Nanobody variants against a Mycobacteriales thioesterase

The site on this Mycobacteriales thioesterase mixes nonpolar and charged side chains across helices, strands and loops. Covering such a surface is a chemical trade-off, because the nonpolar groups benefit from leaving water while the charged and polar groups pay for it.

Target sequence: MSESSPETPSTTDDGLPDGGFAFDAHVVVRWSDMDAFGHINHARMVTLMEEARIQWLLSAGEEYAPLIKSAMIVHVDIRYQSQLRHDDSPLHVGMWIVGNRSVDFTIGYEIRSAQAAPDSKPACVARTQMAVVDIEAHTLRRLTDHEKVLLRQWSRTR

Starting nanobody: EVQLVESGGGLVKPGGSLRLSCAASGFTFSDFWMAWFRQAPGKEREFVSAIDTDGGTYYADSVKGRFTISRDNAKNSLYLQMNSLRAEDTAVYYCAAIRFNSAGHLEDYWGQGTLVTVSS

Predicted complex (target, then binder):
């Protein structure tokens, strides 16, 4: 109930150091992601984040499918704190749900080299705001109570 | 019409091998991540393996080192080579095509599955 995450049987946050992530993606960096000087291109980082989200989708139960199929990106925010290169592959992408409102939710990311200590300063810190839409009506829709429960299960422990 | 048709399932003894195929049509195959999922009786469908648009491969821990995913974009085909099969690999195996469109919206297609039974 205090710092330590609530000792709930939620997904992946039992005993993880430094506010454990809801899930951990390991994203292979391709040579095509590099610029001529061997650093990951800043725009390609968005693509690597998408690949991490695909890994999140792949690890999620079928309960998440309606939510994931209803989501679209409305905002991306990335803070680059250090350079990453091909030999940092596979990148560790720690992901969690930062929170939600009635019609959206926000995914948080911390991105590290494969060689980085788990509690080290991340090379990138990012957020994506995901709007929840009714595909048929082409309008925003409200998160269901069940969807809110699922999102809370994937929140970061403190 | 999008179609994903799995084949190659069957009965195999523990320690044996099997190769699954998935024939795709009705979409631009090379634009999609391709994946295998499986569902054992009474369980939720679970991730097995994926291959991205650039050929990068991903494996669930339970199959790493035993299964090999591959794709042939010229033939619109996805494959899963399964070696050292175990009883816990018994499941219906599903082919999936996955991408996020330009708005970040999930676009996915699924096959009907092929049964793999690992039993002595």
């Amino acid at each position: 109930m205090s710092e330590s995450s609530p000792e709930t049987p939620s997904t992946t946050d039992d005993g993880l150091p430094d506010g454990g992530f809801a899930f951990d993606a390991h994203v292979v960096v391709r040579w095509s992601d590099m610029d001529a000087f061997g650093h990951i291109n800043h725009a390609r980082m968005v693509t690597l984040m998408e690949e991490a989200r695909i890994q999140w989708l792949l690890s999620a139960g079928e309960e998440y499918a309606p939510l994931i199929k209803s989501a679209m990106i409305v905002h991306v925010d990335i803070r680059y704190q250090s350079q990453l290169r091909h030999d940092d592959s596979p990148l560790h992408v720690g992901m969690w749900i930062v929170g939600n409102r009635s019609v959206d939710f926000t995914i948080g990311y911390e991105i590290r080299s494969a060689q980085a200590a788990p509690d080290s300063k991340p090379a990138c810190v990012a957020r994506t705001q995901m709007a929840v839409v009714d595909i048929e009506a082409h309008t925003l829709r409200r998160l269901t109570d069940h969807e809110k429960v699922l999102l809370r299960q994937w929140s970061r422990t403190r | 019409e999008v179609q994903l048709v799995e084949s190659g399932g069957g009965l195999v003894k523990p320690g044996g091998s099997l190769r699954l195929s998935c024939a795709a049509s009705g979409f631009t195959f090379s634009d999609f991540w391709m994946a295998w999922f499986r569902q054992a009786p009474g369980k939720e469908r679970e991730f097995v393996s994926a291959i991205d648009t650039d050929g990068g491969t991903y494996y669930a821990d339970s199959v790493k080192g035993r299964f090999t995913i591959s794709r042939d974009n010229a033939k619109n085909s996805l494959y899963l080579q399964m070696n050292s099969l175990r009883a816990e690999d018994t499941a219906v195996y599903y082919c999936a095509a996955i991408r996020f469109n330009s708005a970040g919206h999930l676009e996915d297609y699924w096959g009907q599955g092929t049964l793999v039974t690992v039993s002595s």

All structures here were generated by a model, and effects on binding were predicted by evaluating those interfaces, not measured. Residues are numbered sequentially along each chain, without an antibody numbering scheme. Each design was made from, and compared with, the working design, meaning the best one up to that point. Edits always refer to the binder.

The first design carried Y58S, which replaced an aromatic residue in CDR2 with a small polar one. The starting nanobody could not be placed reliably on the target, so the partners of Y58 were unknown. The variant underperformed in silico and was dropped. Its own placement was uncertain too, leaving no contacts to explain the result.

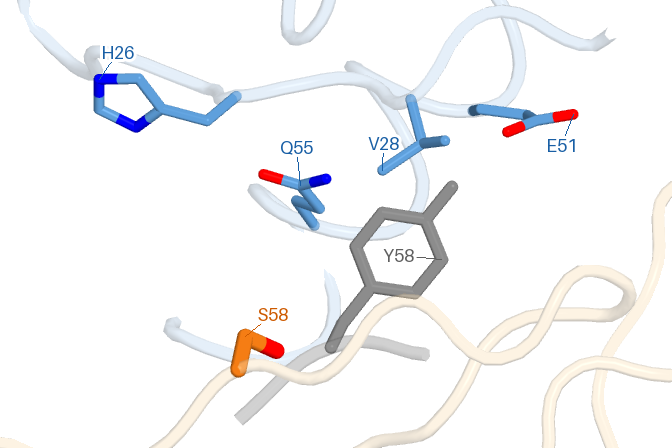
Y58S is shown with the old side chain in gray, the new one in orange, and target residues H26, V28, E51 and Q55 in blue. Here and below, any dashes link polar atoms that lie close in one sampled model; only those that persist from model to model count as bonds in the text.

In CDR3, L106Q put a polar amide in place of a leucine whose contacts were likewise undefined. This edit was computed to be unfavorable. No dependable pose emerged, so a preference for a nonpolar side chain here could only be a guess from the chemistry.

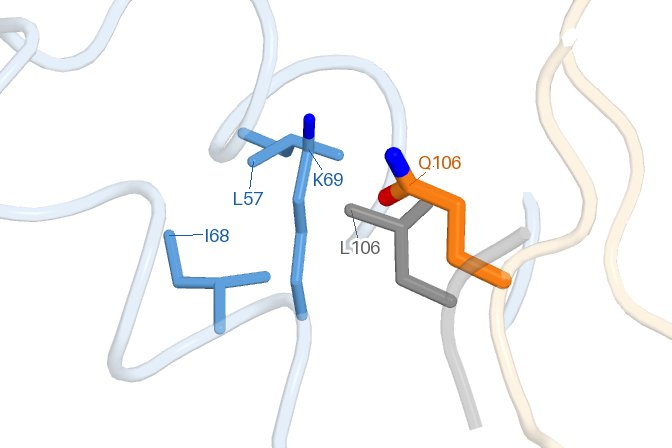
L106Q is shown with target residues L57, I68 and K69.

D108S removed a negative charge from CDR3, again at a position with no assignable partner. By the model, the resulting nanobody was less likely to bind, and D108 stayed. The carboxylate may have been useful, but the unresolved complex could not show how.

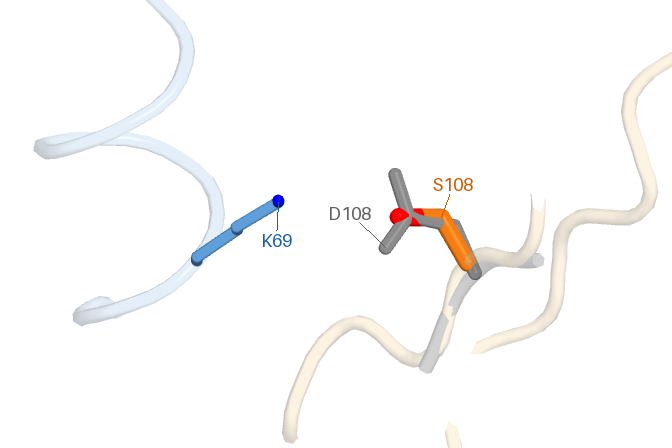
D108S is shown with target residue K69.

Another design tried L106I, keeping the size and nonpolar character of the leucine while moving its branch point closer to the backbone. Predicted binding was about the same, and the edit was not adopted. The model still did not settle on a binding geometry.

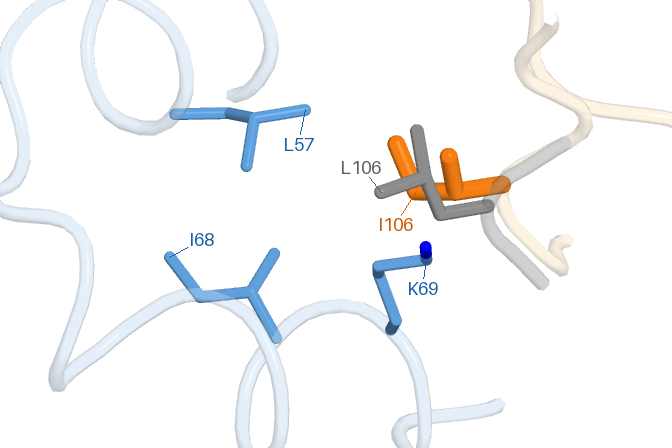
L106I is shown with target residues L57, I68 and K69.

Y58G/G104Y took an aromatic ring out of CDR2 and added one to CDR3, at two positions without established contacts. The pair was predicted to destabilize the complex, so the starting nanobody remained the working design. With no trustworthy structure and neither edit tested alone, the loss could not be assigned to either.

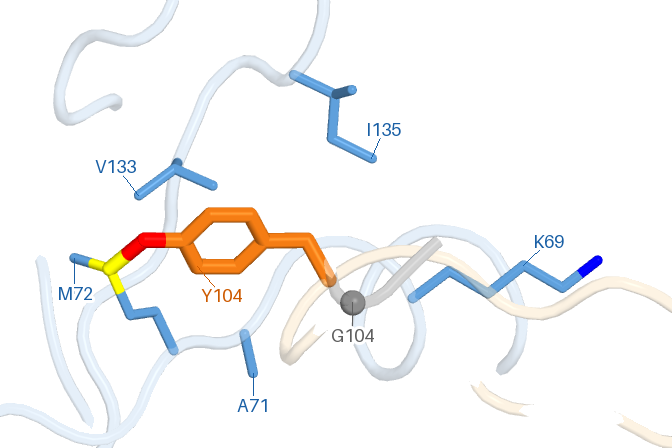
G104Y is shown with the old binder laid onto the new pose, alongside target residues K69, A71, M72, V133 and I135.

F100Y added a hydroxyl to a CDR3 phenylalanine whose surroundings were also uncertain. It outperformed the starting nanobody in silico and became the working design. The complex now had a well-defined pose, with Y100 lying against the target's helical residues E50, R53 and I54 and forming a hydrogen bond to R53. The hydroxyl probably gave the ring a directional anchor while preserving its ability to pack.

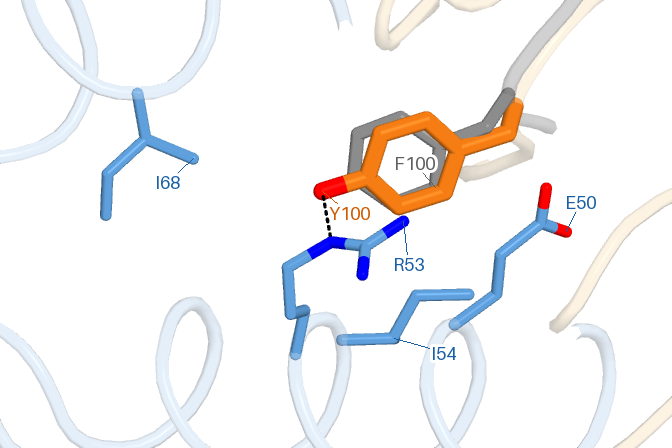
F100Y is shown with target residues E50, R53, I54 and I68.

On this background, L106G removed a side chain that rested against target L57 and K69. The variant was expected to be a much weaker binder and was discarded. The model could no longer place it with confidence. Glycine probably gave up the packing against the target's leucine and the hydrocarbon stretch of its lysine, and it may also have loosened CDR3.

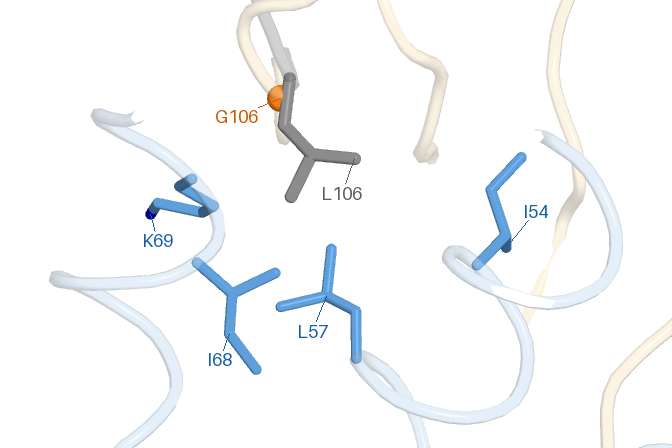
L106G is shown with target residues I54, L57, I68 and K69.

Y59T/G104N changed a CDR2 tyrosine that had no consistent target contact and a CDR3 glycine that only grazed target A71, M72 and I73. The combination was computed to be roughly neutral, and neither edit was kept. T59 made no lasting contact either. N104 packed against target I73 and formed a backbone-to-backbone hydrogen bond with it, and binder Y100 also reached I73. These added contacts did not explain the flat result, although a cost from either edit could have offset them.

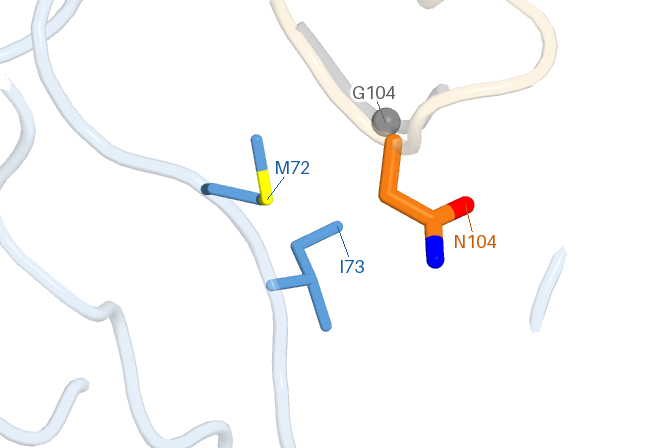
G104N is shown with target residues M72 and I73.

A35M lengthened a small CDR1 side chain that had been in marginal contact with target L58. It was predicted to destabilize the complex severely, and alanine was retained. The variant had no reliable pose. Methionine may have been too large for the space, crowding either the target or neighboring binder side chains.

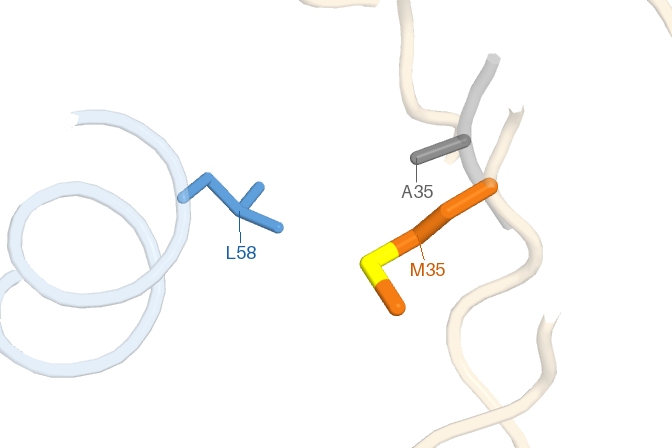
A35M is shown with target residue L58.

The next design combined two edits, D54G/L106I. In CDR2, D54 had packed against target R30 and formed a salt bridge with it, while L106 had contacted target L57 and K69. The model judged this design more likely to bind, and both edits were carried forward. G54 only brushed R30, I106 kept the leucine's partners, and binder W33 gained a hydrogen bond to target E51. The salt bridge was evidently dispensable in this combination, though the comparison could not apportion the gain between the edits.

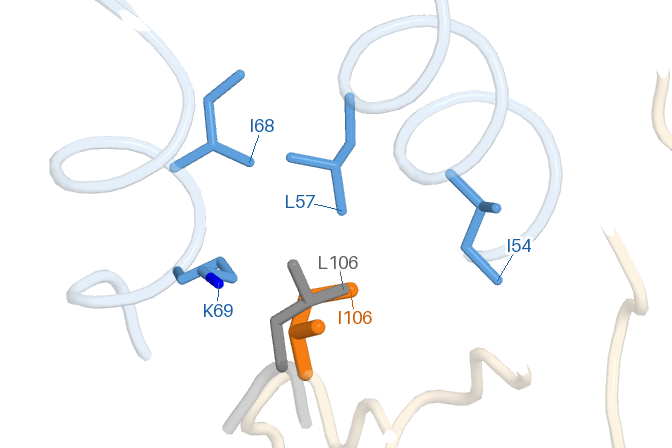
L106I is shown with target residues I54, L57, I68 and K69.

I106L then restored leucine where isoleucine lay against target L57 and K69, leaving binder G54 in place. This design underperformed in silico, so I106 stayed. Leucine touched the same two residues, and the contacts therefore did not account for the difference. Isoleucine's shape may have fitted better or steadied the loop, but any such advantage depended on context, since the two residues had been about equal in the starting nanobody.

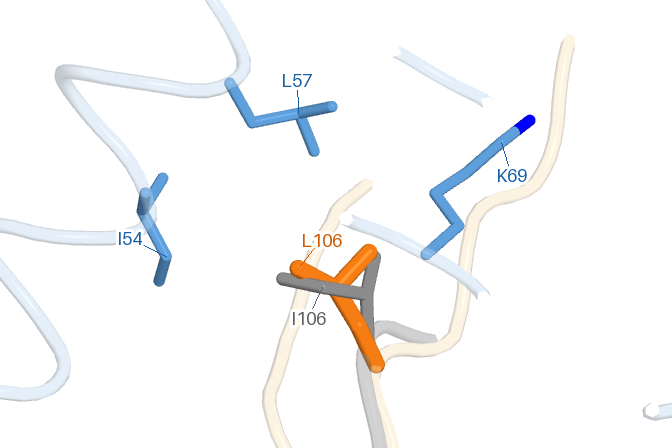
I106L is shown with target residues I54, L57 and K69.

W33Y/I106L paired the same reversal with a smaller aromatic residue in CDR1. W33 had covered target E51, I54, Q55 and L58 and donated a hydrogen bond to E51. Together the edits were computed to be unfavorable, and they were set aside. Y33 still packed against E51, I54 and L58 but lacked the hydrogen bond and the Q55 contact, while L106 still met target L57 and K69. Tyrosine's reduced coverage may have mattered, but I106L was unfavorable alone, so the effect of W33Y remained unclear.

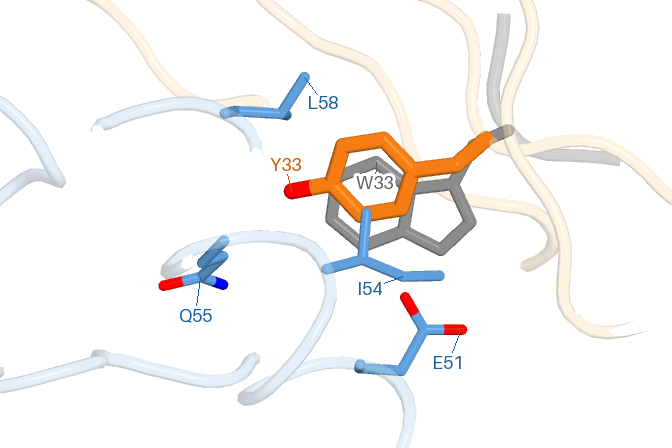
W33Y is shown with target residues E51, I54, Q55 and L58.

D52N exchanged a carboxylate for an amide in CDR2, where D52 had sat close to the similarly negative target E51. The edit was predicted to stabilize the complex and entered the working design. N52 formed a hydrogen bond to E51, while binder W33 lost its own bond to that residue. The likely benefit was that a repulsion became an attraction with almost no change in side-chain size.

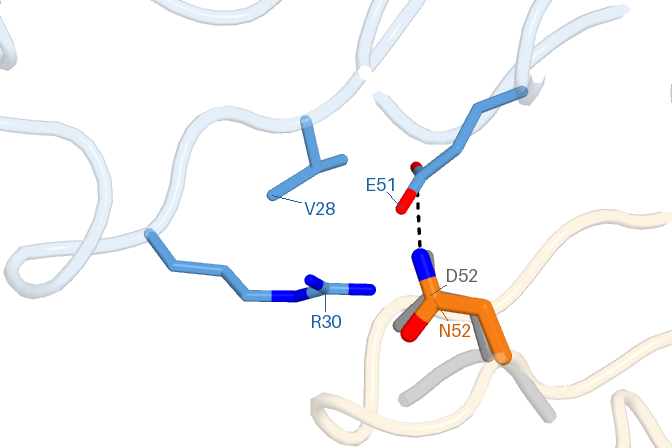
D52N is shown with target residues V28, R30 and E51.

H105M replaced a CDR3 histidine that had packed against target M72 and V133 and formed a hydrogen bond to the backbone of target A71. The result was expected to be a stronger binder, and it became the working design. M105 gave up that bond but contacted target S70, A71, M72 and V133. Nearby, binder G104 gained a backbone-to-backbone hydrogen bond with target I73, and binder Y100 packed against I73 as well. The flexible, nonpolar methionine probably conformed better to this largely hydrophobic patch, letting the loop settle along the strand.

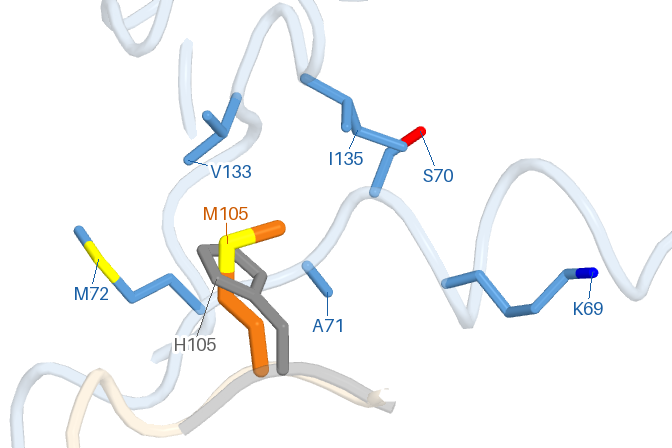
H105M is shown with target residues K69, S70, A71, M72, V133 and I135.

G54S/I98L altered two lightly engaged positions: G54 in CDR2 skimmed target R30, and I98 in CDR3 only just reached target I54, L57 and L58. The design performed about as well as the working design in silico and was not taken forward. S54 packed against R30 and L98 against L58, but binder T53 lost its hydrogen bond to R30. The closer packing and the lost bond may have cancelled out.

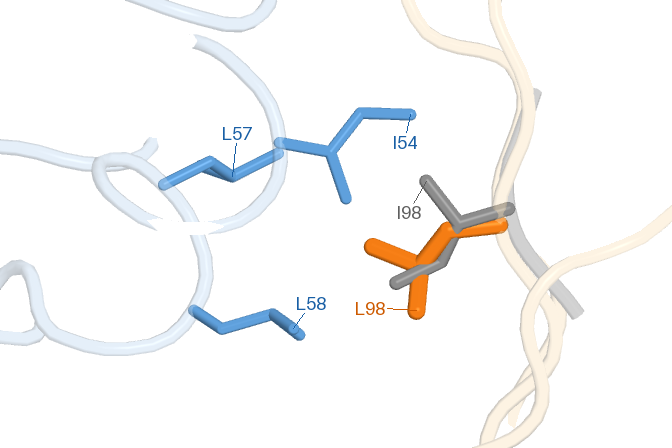
I98L is shown with target residues I54, L57 and L58.

The best design overall carried D52N/D54G/F100Y/H105M/L106I. It had a confidently modelled interface and was predicted to be far more likely to bind than the starting nanobody.

Final sequence: EVQLVESGGGLVKPGGSLRLSCAASGFTFSDFWMAWFRQAPGKEREFVSAINTGGGTYYADSVKGRFTISRDNAKNSLYLQMNSLRAEDTAVYYCAAIRYNSAGMIEDYWGQGTLVTVSS

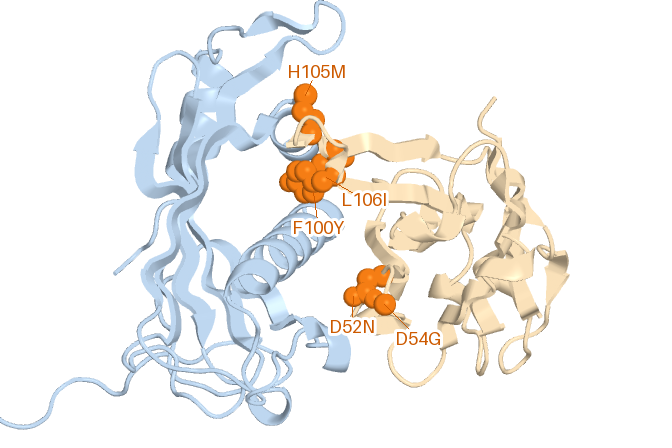
The whole final complex is shown with the target in pale blue, the binder in pale orange, and the side chains that differ from the start as orange spheres.

For this target, the predictions favored a CDR3 that bridged the helical surface and the adjoining strands. At binder position 100 they preferred tyrosine, with a ring to pack against target E50, R53, I54 and I73 and a hydroxyl available for hydrogen bonding to R53. At 105 they preferred methionine to histidine for the patch around target M72 and V133. At 106 they favored a branched nonpolar residue against target L57 and K69, with isoleucine ahead of leucine in the later background. Binder G104 paired with the backbone of target I73, and binder D108 formed a salt bridge with target K69, which may explain the earlier cost of serine there.

Outside CDR3, the favored design placed a neutral hydrogen-bonding amide at position 52 beside target E51, with binder T53 bonded to target R30. Aromatic binder residues covered the helical surface: W33 spanned target E51, I54, Q55 and L58, Y58 met Q55, and framework F37 and F47 met L58. Framework E44 and R45 contacted target E62, the former despite its like charge and the latter through a backbone hydrogen bond, but no framework position was varied.

The predictions argued against a negative charge at binder position 52, a residue as bulky as methionine at 35, glycine or glutamine at 106, and loss of the ring at 58 or the acid at 108. They did not require a salt bridge to target R30, and added contacts did not always improve predicted binding. What they favored was well-fitted nonpolar packing, with polar groups that complemented the target's nearby charges.